Q: The target is large ribosomal subunit protein bL27c, and the binder is an antibody Fv.

Target: MAHKKGSGSTKNGRDSRSKRLGIKKYGGQTVKSGNIIIRQRGMKFKAGLNTKSGKDDTLFATANGIVFFKKRKNKPTTVDIILS

Starting binder: VH: QVQLVQSGAEVKKPGSSVKVSCKASGGTFRGFVIGWVRQAPGQGLEWVGSVLEVPGYANYARKFQGRVTITADKSSNIAYMELTSLRFEDTAVYYCARAKFSTDGGLLFYNHYSMEVWGQGTTVTVSS VL: QSALTQPPSASGSPGQSVTISCTGTYNDDEYENSVSWYQQHAGKVPKLMIFEDSKRASGVPDRFSGSKSGNTASLTVSGLQAEDEADYYCSSSDDDDFGLVFGGGTKLTVL

Predicted structure:
């Protein structure tokens, strides 16, 4: 039963989960149109300026720019792309 | 460490315009919010307006709407505030500031910011 | 957007605690606002002390603390020192874009 807790690849495990679900682009990062910003189940994050949600709630950039977030009161955070 | 250096004091007549500059040294305005805040003699701080340097998107306090233009020049690392149709009550020290954005878990919230780095201020005196 | 209300003055003796309130008459129903506090000594430029309601800016002593509950934010200065004598301003982020509003300021006197 050794190493059951906390075991697993520190590098590959985090990369693998990030690529399945989660935030793929963080605030201040540059994106191009069509880039995936967030893979999610349900709308933990909402599409905002220059973003669009797909059928599986994945958020995409619809323009080239910089990723920013807008914090909302008791509602999902909005993901915006500010054109650069 | 970034420093903001503003243009020198100005004495202006009513009805004229003033353009104050703000240059970043040891750092950059790129990707930041640059704000302008004024302080009339013996009075408090008053927000005039801000610009998100990329892409040059600006917002102004309602009392200045139509009289103020705030810009940032990407190539020179200089921000400007121009105030037109000057009145006696526009006499104030005008500060520029570079904003600190709120962050949480690598998220950058541009609707949550605070003025972290301040210029030395530019005194604008409107007199006849 | 609307004004933030601060008491015009506050005072305390060295070593005591003083709390300065900041009450908003406007709250955005859609976006969460963020409160900051600035210190300004006479003839000096303002200095950011508190951001995001309660976080201290770099180099700000632990005796400065901020909090927010409902429509009211508070700055508490504990272990009051003579150098704390200054004007203090709260500010709140405006929701539409990156607008701000400032309170009227509080002159803190150390007795």
């Amino acid at each position: 039963m050794a190493h059951k807790k906390g075991s697993g690849s520190t590098k590959n495990g985090r990369d693998s989960r990030s690529k399945r679900l989660g935030i793929k682009k963080y605030g201040g990062q540059t994106v191009k149109s069509g880039n995936i910003i967030i893979r999610q189940r349900g709308m933990k994050f909402k599409a905002g300026l220059n973003t669009k949600s797909g059928k599986d709630d994945t958020l995409f950039a619809t323009a080239n720019g910089i990723v920013f977030f807008k914090k909302r009161k008791n509602k999902p955070t909005t993901v915006d792309i500010i054109l650069s | 460490q970034v420093q903001l250096v503003q243009s020198g004091a100005e004495v202006k007549k009513p009805g004229s315009s003033v353009k104050v500059s703000c240059k970043a040294s040891g750092g950059t305005f790129r990707g930041f919010v640059i704000g302008w805040v004024r302080q009339a003699p013996g009075q408090g701080l008053e927000w005039v307006g801000s610009v998100l340097e990329v892409p040059g998107y600006a917002n102004y306090a309602r009392k200045f709407q139509g009289r103020v233009t705030i810009t940032a020049d990407k190539s020179s690392n200089i921000a400007y505030m121009e105030l037109t149709s000057l009145r006696f009550e526009d006499t104030a020290v005008y500060y520029c500031a570079r904003a600190k954005f709120s962050t949480d878990g690598g998220l950058l919230f541009y609707n949550h910011y605070s003025m972290e780095v301040w210029g030395q201020g530019t005194t604008v005196t409107v007199s006849s | 957007q609307s004004a933030l209300t601060q008491p015009p003055s506050a005072s305390g003796s060295p070593g005591q605690s003083v709390t300065i309130s900041c009450t908003g008459t406007y709250n955005d129903d859609e976006y969460e606002n963020s409160v900051s506090w600035y210190q300004q000594h006479a003839g000096k430029v303002p200095k950011l002390m508190i951001f995001e309601d309660s976080k201290r800016a770099s180099g700000v002593p632990d005796r400065f603390s901020g909090s927010k509950s409902g429509n009211t934010a508070s700055l508490t200065v504990s272990g009051l020192q003579a150098e704390d004598e200054a004007d203090y301003y709260c500010s709140s982020s405006d929701d539409d874009d990156f607008g701000l509003v400032f309170g009227g300021g509080t002159k803190l006197t150390v007795l």

A: All structures and binding changes here are computed predictions, not laboratory measurements.

Q: Numbering runs sequentially along each chain, with H: for heavy, L: for light and no prefix for the target. The first trial is H:F109N, in CDR-H3, where the phenylalanine lies against F69, K70 and K71. Does it improve predicted binding, or is it a liability?

A: It's a major liability in the prediction, leaving no reliable bound arrangement. A small polar amide probably cannot replace a ring that covers F69 and the lysines' hydrocarbon stems.

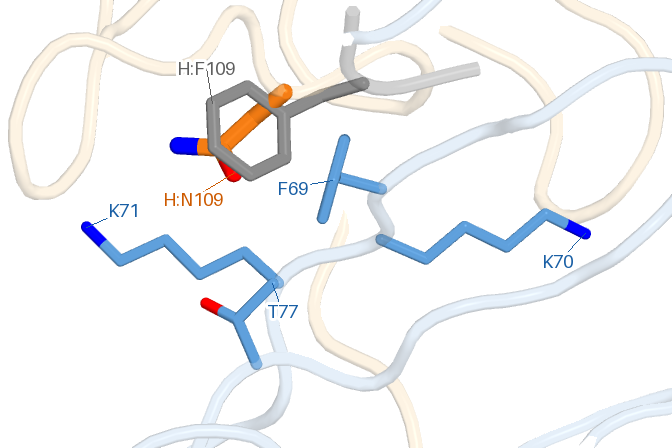
H:F109N beside F69, K70, K71 and T77, with the old side chain gray, the new one orange and target residues blue. Here and below, any dashes link polar atoms that lie close in one sampled model; only those that persist from model to model count as bonds in the text.

Q: Next comes H:Y110I with L:D95N. The tyrosine touches F68, F69, K70 and I82 and hydrogen-bonds to D80; the CDR-L3 aspartate has no lasting contact. Would you keep this variant or drop it?

A: Drop it; predicted binding suffers. Isoleucine retains F68, K70, I82 and the backbone hydrogen bond to F69 but loses D80, while L:N95 stays off the target. Neither mutation can be blamed individually.

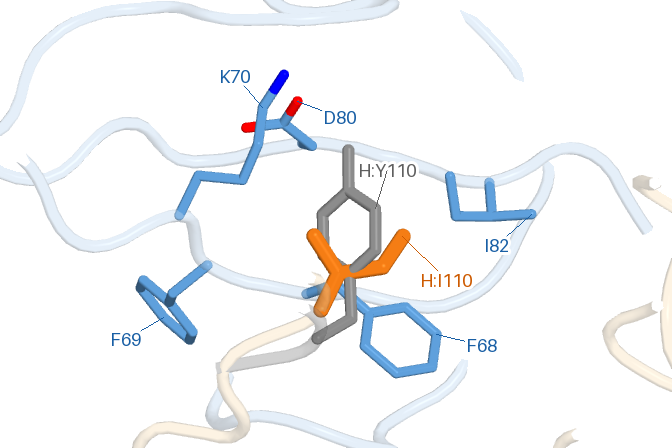
H:Y110I with F68, F69, K70, D80 and I82.

Q: Following H:F109L, which replaces the ring beside F69, K70 and K71, how does the binder compare with the parent sequence?

A: It is predicted to bind worse. Leucine reaches only F69, and the binder shifts, separating H:P55 from I82 and L83 and breaking the H:G106 backbone bond to G27. Hydrophobicity alone seems insufficient without the ring's breadth.

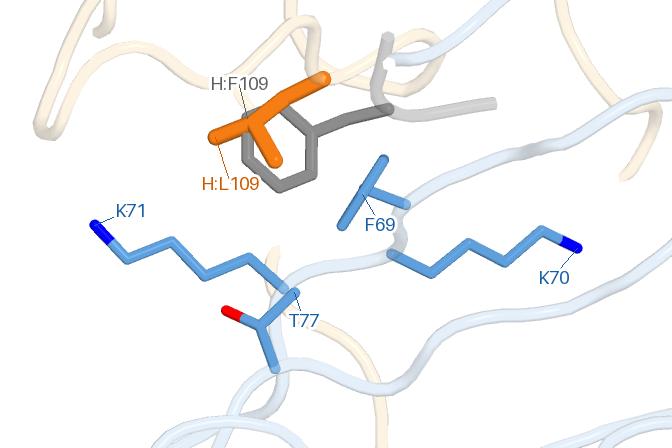
H:F109L with F69, K70, K71 and T77.

Q: H:G106 in CDR-H3 meets the target only through that bond to G27. Does H:G106L help or hurt?

A: It hurts modelled binding. The bond survives, leucine adds contact with Y26, and H:F101 reaches F68, so the contacts don't explain the decline.

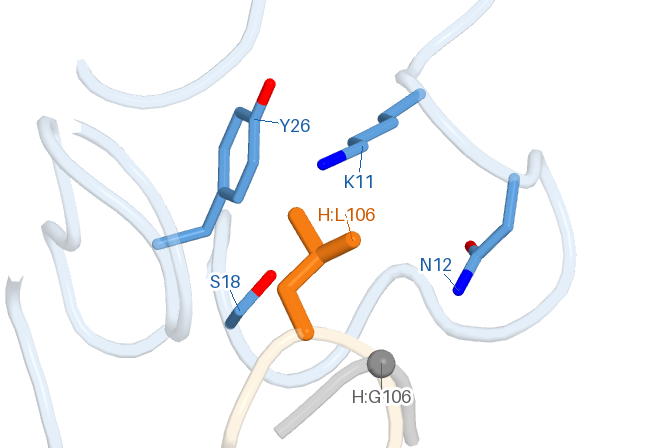
H:G106L near K11, N12, S18 and Y26, with the old binder overlaid on the new pose.

Q: H:G106S changes the same G27-bonded glycine, alongside H:G31H at a CDR-H1 position with no stable contact. Keep or drop?

A: Drop it; computed binding weakens. Serine touches Y26, but the G27 bond disappears, H:P55 leaves I82 and L83, and H:H31 finds no partner. Those losses may matter, though either mutation could cause them.

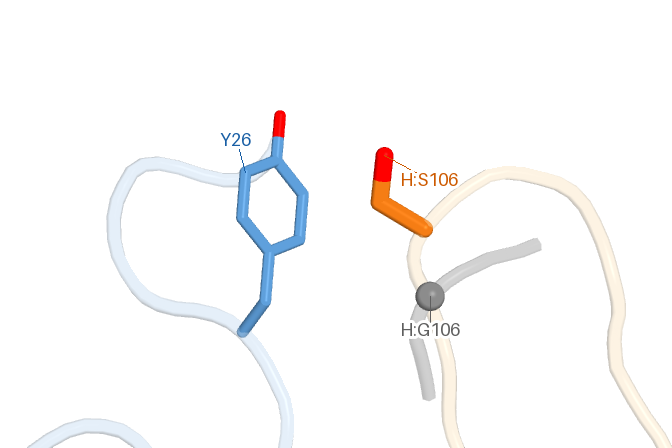
H:G106S beside Y26.

Q: H:L107 rests against F45 and F69, and H:Y110 spans F68 to K70, D80 and I82. How does the binder compare after H:L107I with H:Y110F?

A: It is expected to bind worse than the parent sequence. Isoleucine adds I23. Phenylalanine touches G27 and F68 and keeps the F69 backbone bond, but loses K70, D80 and I82. The H:G106 bond to G27 also goes, suggesting the pair seats the loop less well.

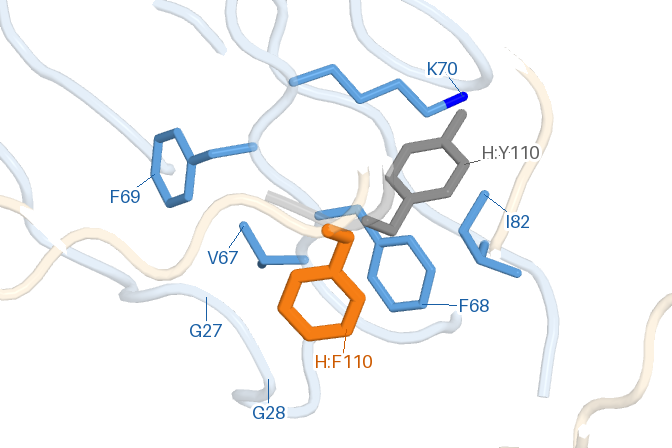
H:Y110F with G27, F68, F69, K70 and I82.

Q: Is H:L107Y alone, at the leucine touching F45 and F69, an improvement or a liability?

A: A predicted liability. Tyrosine keeps both partners and adds I23, but neighboring H:G106 loses its G27 bond. The larger side chain may displace the backbone.

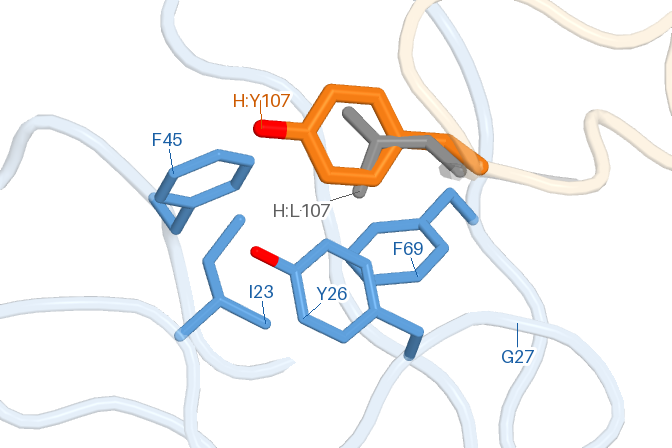
H:L107Y with I23, Y26, G27, F45 and F69.

Q: H:L107F alters that contact with F45 and F69 again, while L:Y31F changes a CDR-L1 tyrosine lying along K70 and R72. Would you keep the pair?

A: No; predicted binding falls. H:F107 adds R17 and I23, and H:D104 forms a salt bridge with R17, but L:F31 no longer holds the target. Losing the hydroxyl may outweigh those gains, although this trial doesn't isolate it.

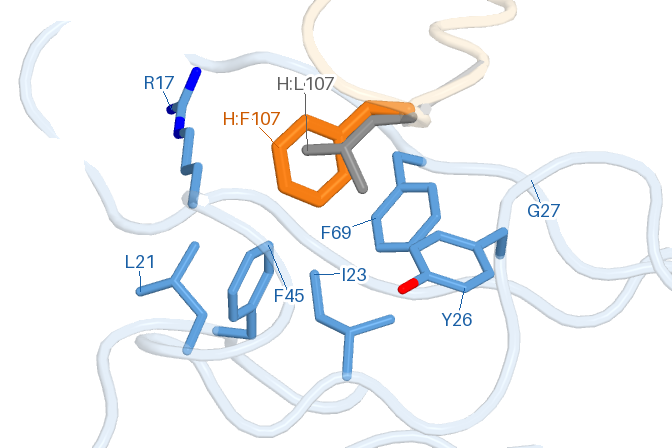
H:L107F with R17, I23, F45 and F69.

Q: L:D95 has no persistent target contact. How does L:D95E compare with the parent sequence?

A: It binds worse in the prediction. Glutamate preserves the charge and also stays off the target, while H:F101 gains F68. The contacts offer no explanation.

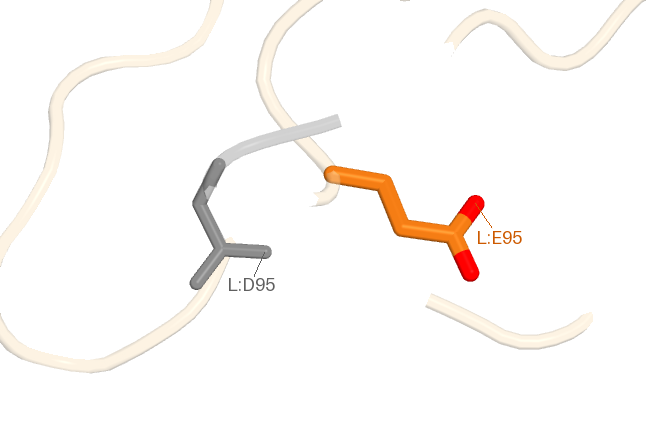
L:D95E, with the old binder overlaid on the new pose and no target residue close enough to draw.

Q: Now H:Y110I, H:H112Q, L:D96Q and L:D97T come together. H:Y110 contacts F68 to K70, D80 and I82, H:H112 touches K71, L:D96 grazes K70, and L:D97 has no regular partner. Improvement or liability?

A: Predicted binding improves, and this becomes the parent sequence. H:I110 holds F68, K70, I82 and the F69 backbone bond, H:Q112 keeps K71, L:Q96 sits clear, and L:T97 reaches I82. H:F101 also gains F68, and H:D104 pairs with R17.

Removing acidic residues may let CDR-L3 approach the hydrophobic I82. Since H:Y110I also appears in a weaker variant, the credit belongs to the combination.

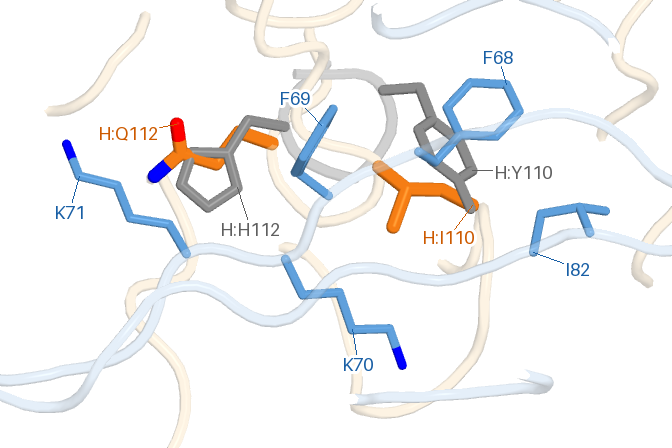
H:Y110I and H:H112Q with F68, F69, K70, K71 and I82, the old binder overlaid on the new pose.

Q: H:Y57 in CDR-H2 leans on I82. Would you keep or drop H:Y57S?

A: Keep it; modelled binding improves, making this the parent sequence. Serine only brushes I82 and L83, but H:L52 and L:F98 now reach I82. Removing the bulky ring plausibly lets other hydrophobic side chains close around this strand.

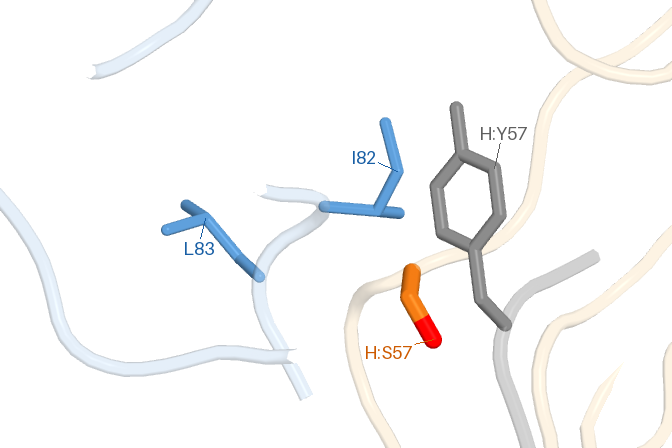
H:Y57S with I82 and L83.

Q: H:N111 touches K70 and hydrogen-bonds to the K71 backbone, while L:Y31 lies along K70 and R72. How does the binder fare with H:N111D and L:Y31L?

A: It is predicted to bind far worse, with no dependable placement on the target. Aspartate lacks asparagine's side-chain hydrogen-bond donor, and leucine lacks tyrosine's ring and hydroxyl. Either loss could loosen the hold on K70 through R72.

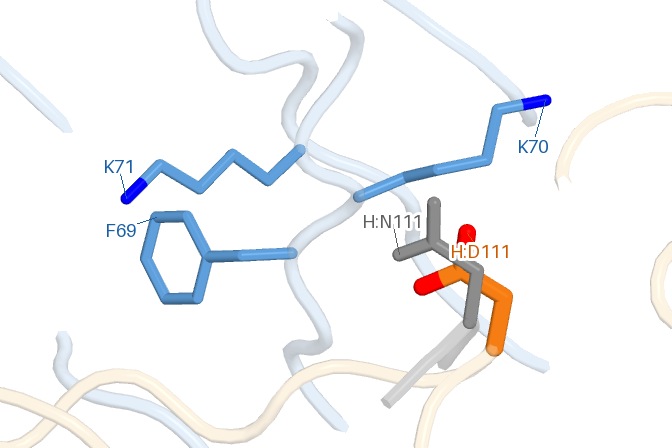
H:N111D with F69, K70 and K71.

Q: H:L107I and H:F109L together alter the leucine against F45 and F69 and the ring against F69, K70 and K71. Do they help or hurt?

A: They hurt predicted binding badly. H:I107 adds I23, but H:L109 retains only K71. The G27 backbone bond goes, as do the contacts of H:L52 with I82 and H:F101 with F68. This fits the earlier cost of removing the ring, though H:L107I may contribute.

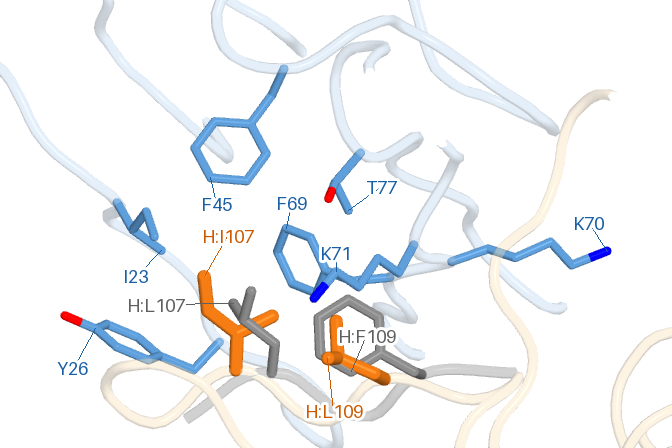
H:L107I and H:F109L with I23, F45, F69, K70 and K71.

Q: H:Q112 sits against K71. Keep or drop H:Q112E?

A: Drop it; computed binding declines, even though glutamate keeps the contact and adds a salt bridge to K71. The contacts don't account for this, but an exposed ion pair may not repay the cost of stripping water from its charges.

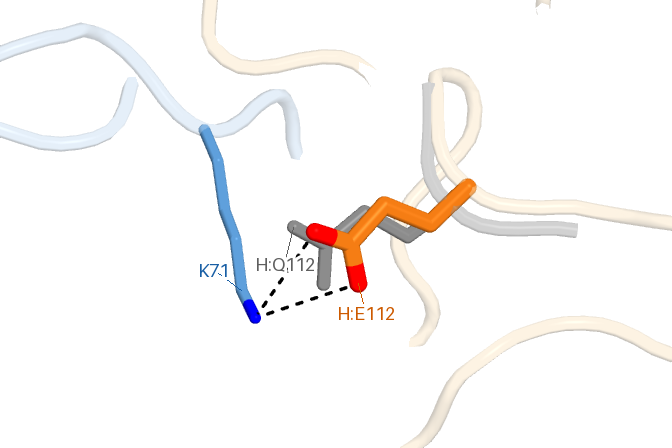
H:Q112E beside K71.

Q: Consider H:G106S, H:I110T, H:N111L and L:D28Q. The original residues hydrogen-bond to G27, F69, K71 and K73, respectively; H:I110 also touches F68, D80 and I82, and H:N111 touches K70. How does this variant compare?

A: It binds far worse in the prediction, which yields no trustworthy complex. Threonine offers less hydrophobic surface, and leucine cannot make asparagine's side-chain bond. Both are plausible causes, but the mutations cannot be separated.

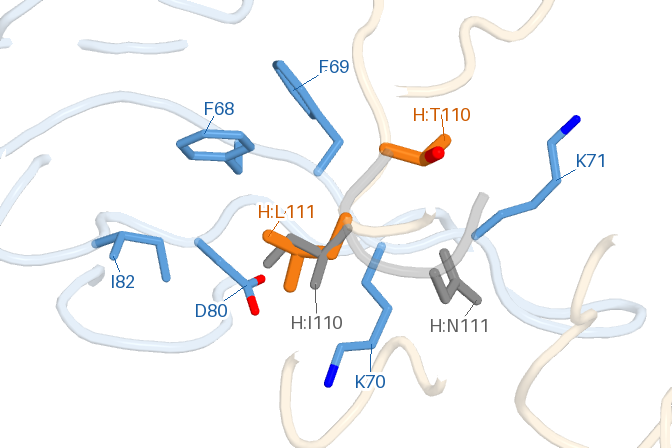
H:N111L and H:I110T with F68, F69, K70, K71, D80 and I82, the variant overlaid on the earlier design's pose.

Q: H:G31A and H:G106K replace the glycine with no stable contact and the one bonded to G27. Improvement or liability?

A: An improvement in predicted binding, so this is the new parent sequence. Lysine keeps the G27 bond, lies along I23 and Y26, and hydrogen-bonds to the I23 backbone. Its long stem and terminal amine offer a reach that leucine and serine lack, which may explain the difference. H:A31 stays off the target, but an indirect contribution remains possible.

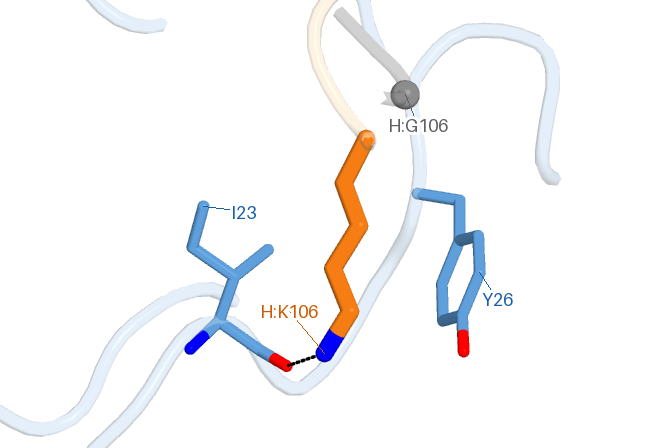
H:G106K with I23 and Y26.

Q: H:A31G, H:I110Y, H:Q112H and L:T97D restore starting residues. Currently H:A31 has no partner, H:I110 holds F68, K70, I82 and the F69 backbone, H:Q112 touches K71, and L:T97 touches I82. Keep or drop?

A: Drop it; predicted binding suffers greatly. Tyrosine regains its D80 bond, histidine keeps K71, H:G31 remains uninvolved, and L:D97 trades I82 for a salt bridge with K70. Meanwhile, H:S57 and H:K106 lose their hydrogen bonds to the L83 and I23 backbones. The restored residues seem to fit poorly, as a group, with the other accumulated mutations.

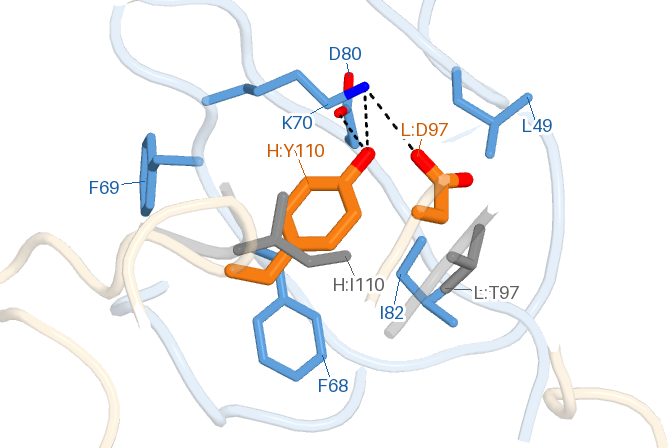
H:I110Y and L:T97D with F68, F69, K70, D80 and I82.

Q: H:F101 in CDR-H3 touches F68. Following H:F101L, how does the binder compare?

A: It is predicted to bind comparably, and the parent sequence stays. Leucine still meets F68 and H:F109 gains K70, while H:L52 loses I66 and L:F98 loses F68. An aromatic ring appears optional here.

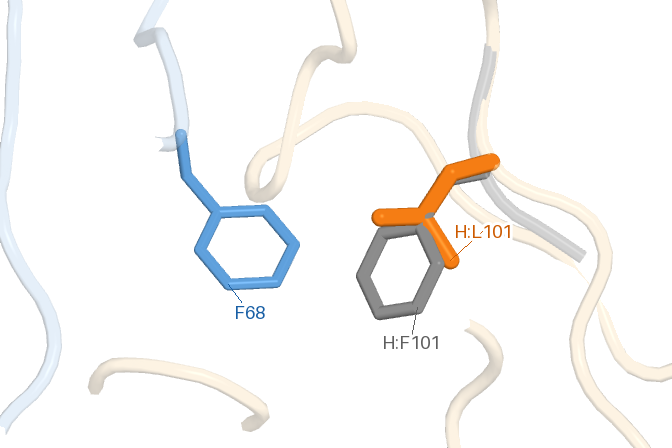
H:F101L beside F68.

Q: Which design is best overall?

A: The one carrying H:G31A, H:Y57S, H:G106K, H:Y110I, H:H112Q, L:D96Q and L:D97T. It has a confidently modelled interface and is predicted to bind far better than the starting design.

Its sequence: VH: QVQLVQSGAEVKKPGSSVKVSCKASGGTFRAFVIGWVRQAPGQGLEWVGSVLEVPGSANYARKFQGRVTITADKSSNIAYMELTSLRFEDTAVYYCARAKFSTDGKLLFINQYSMEVWGQGTTVTVSS VL: QSALTQPPSASGSPGQSVTISCTGTYNDDEYENSVSWYQQHAGKVPKLMIFEDSKRASGVPDRFSGSKSGNTASLTVSGLQAEDEADYYCSSSDDQTFGLVFGGGTKLTVL

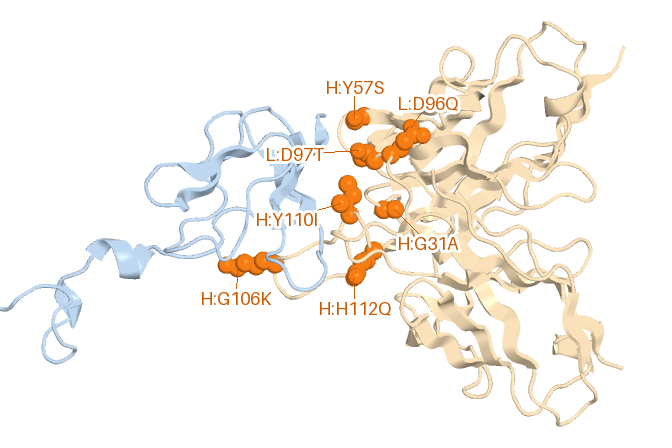
The whole final complex, with the target pale blue, the binder pale orange and side chains that differ from the start as orange spheres.

Q: What does this target want from a binder?

A: The predictions favor a CDR-H3 that runs along F68 through K71, with H:L108 and H:I110 making backbone bonds to F69. They favor leucine at H:107 against F45 and F69, a broad aromatic ring at H:109, asparagine at H:111 to bond with K71, and neutral glutamine at H:112. Lysine at H:106, tested alongside H:A31, extends the hold to I23 and Y26 while preserving the G27 bond.

Around I82, the favored arrangement combines a small residue at H:57 with H:I110, L:T97 and L:F98. Either phenylalanine or leucine at H:101 can cover F68. In CDR-L1, the best design retains L:D28, L:E30, L:Y31 and L:E32 along K70 through K73.

The predictions argue against shrinking H:F109, enlarging H:L107, or replacing H:N111 and L:Y31 together. They also discourage adding acids merely because lysines are nearby: variants that gain salt bridges to K70 or K71 fare worse, while the improvements all preserve the backbone bonds to G27 and F69.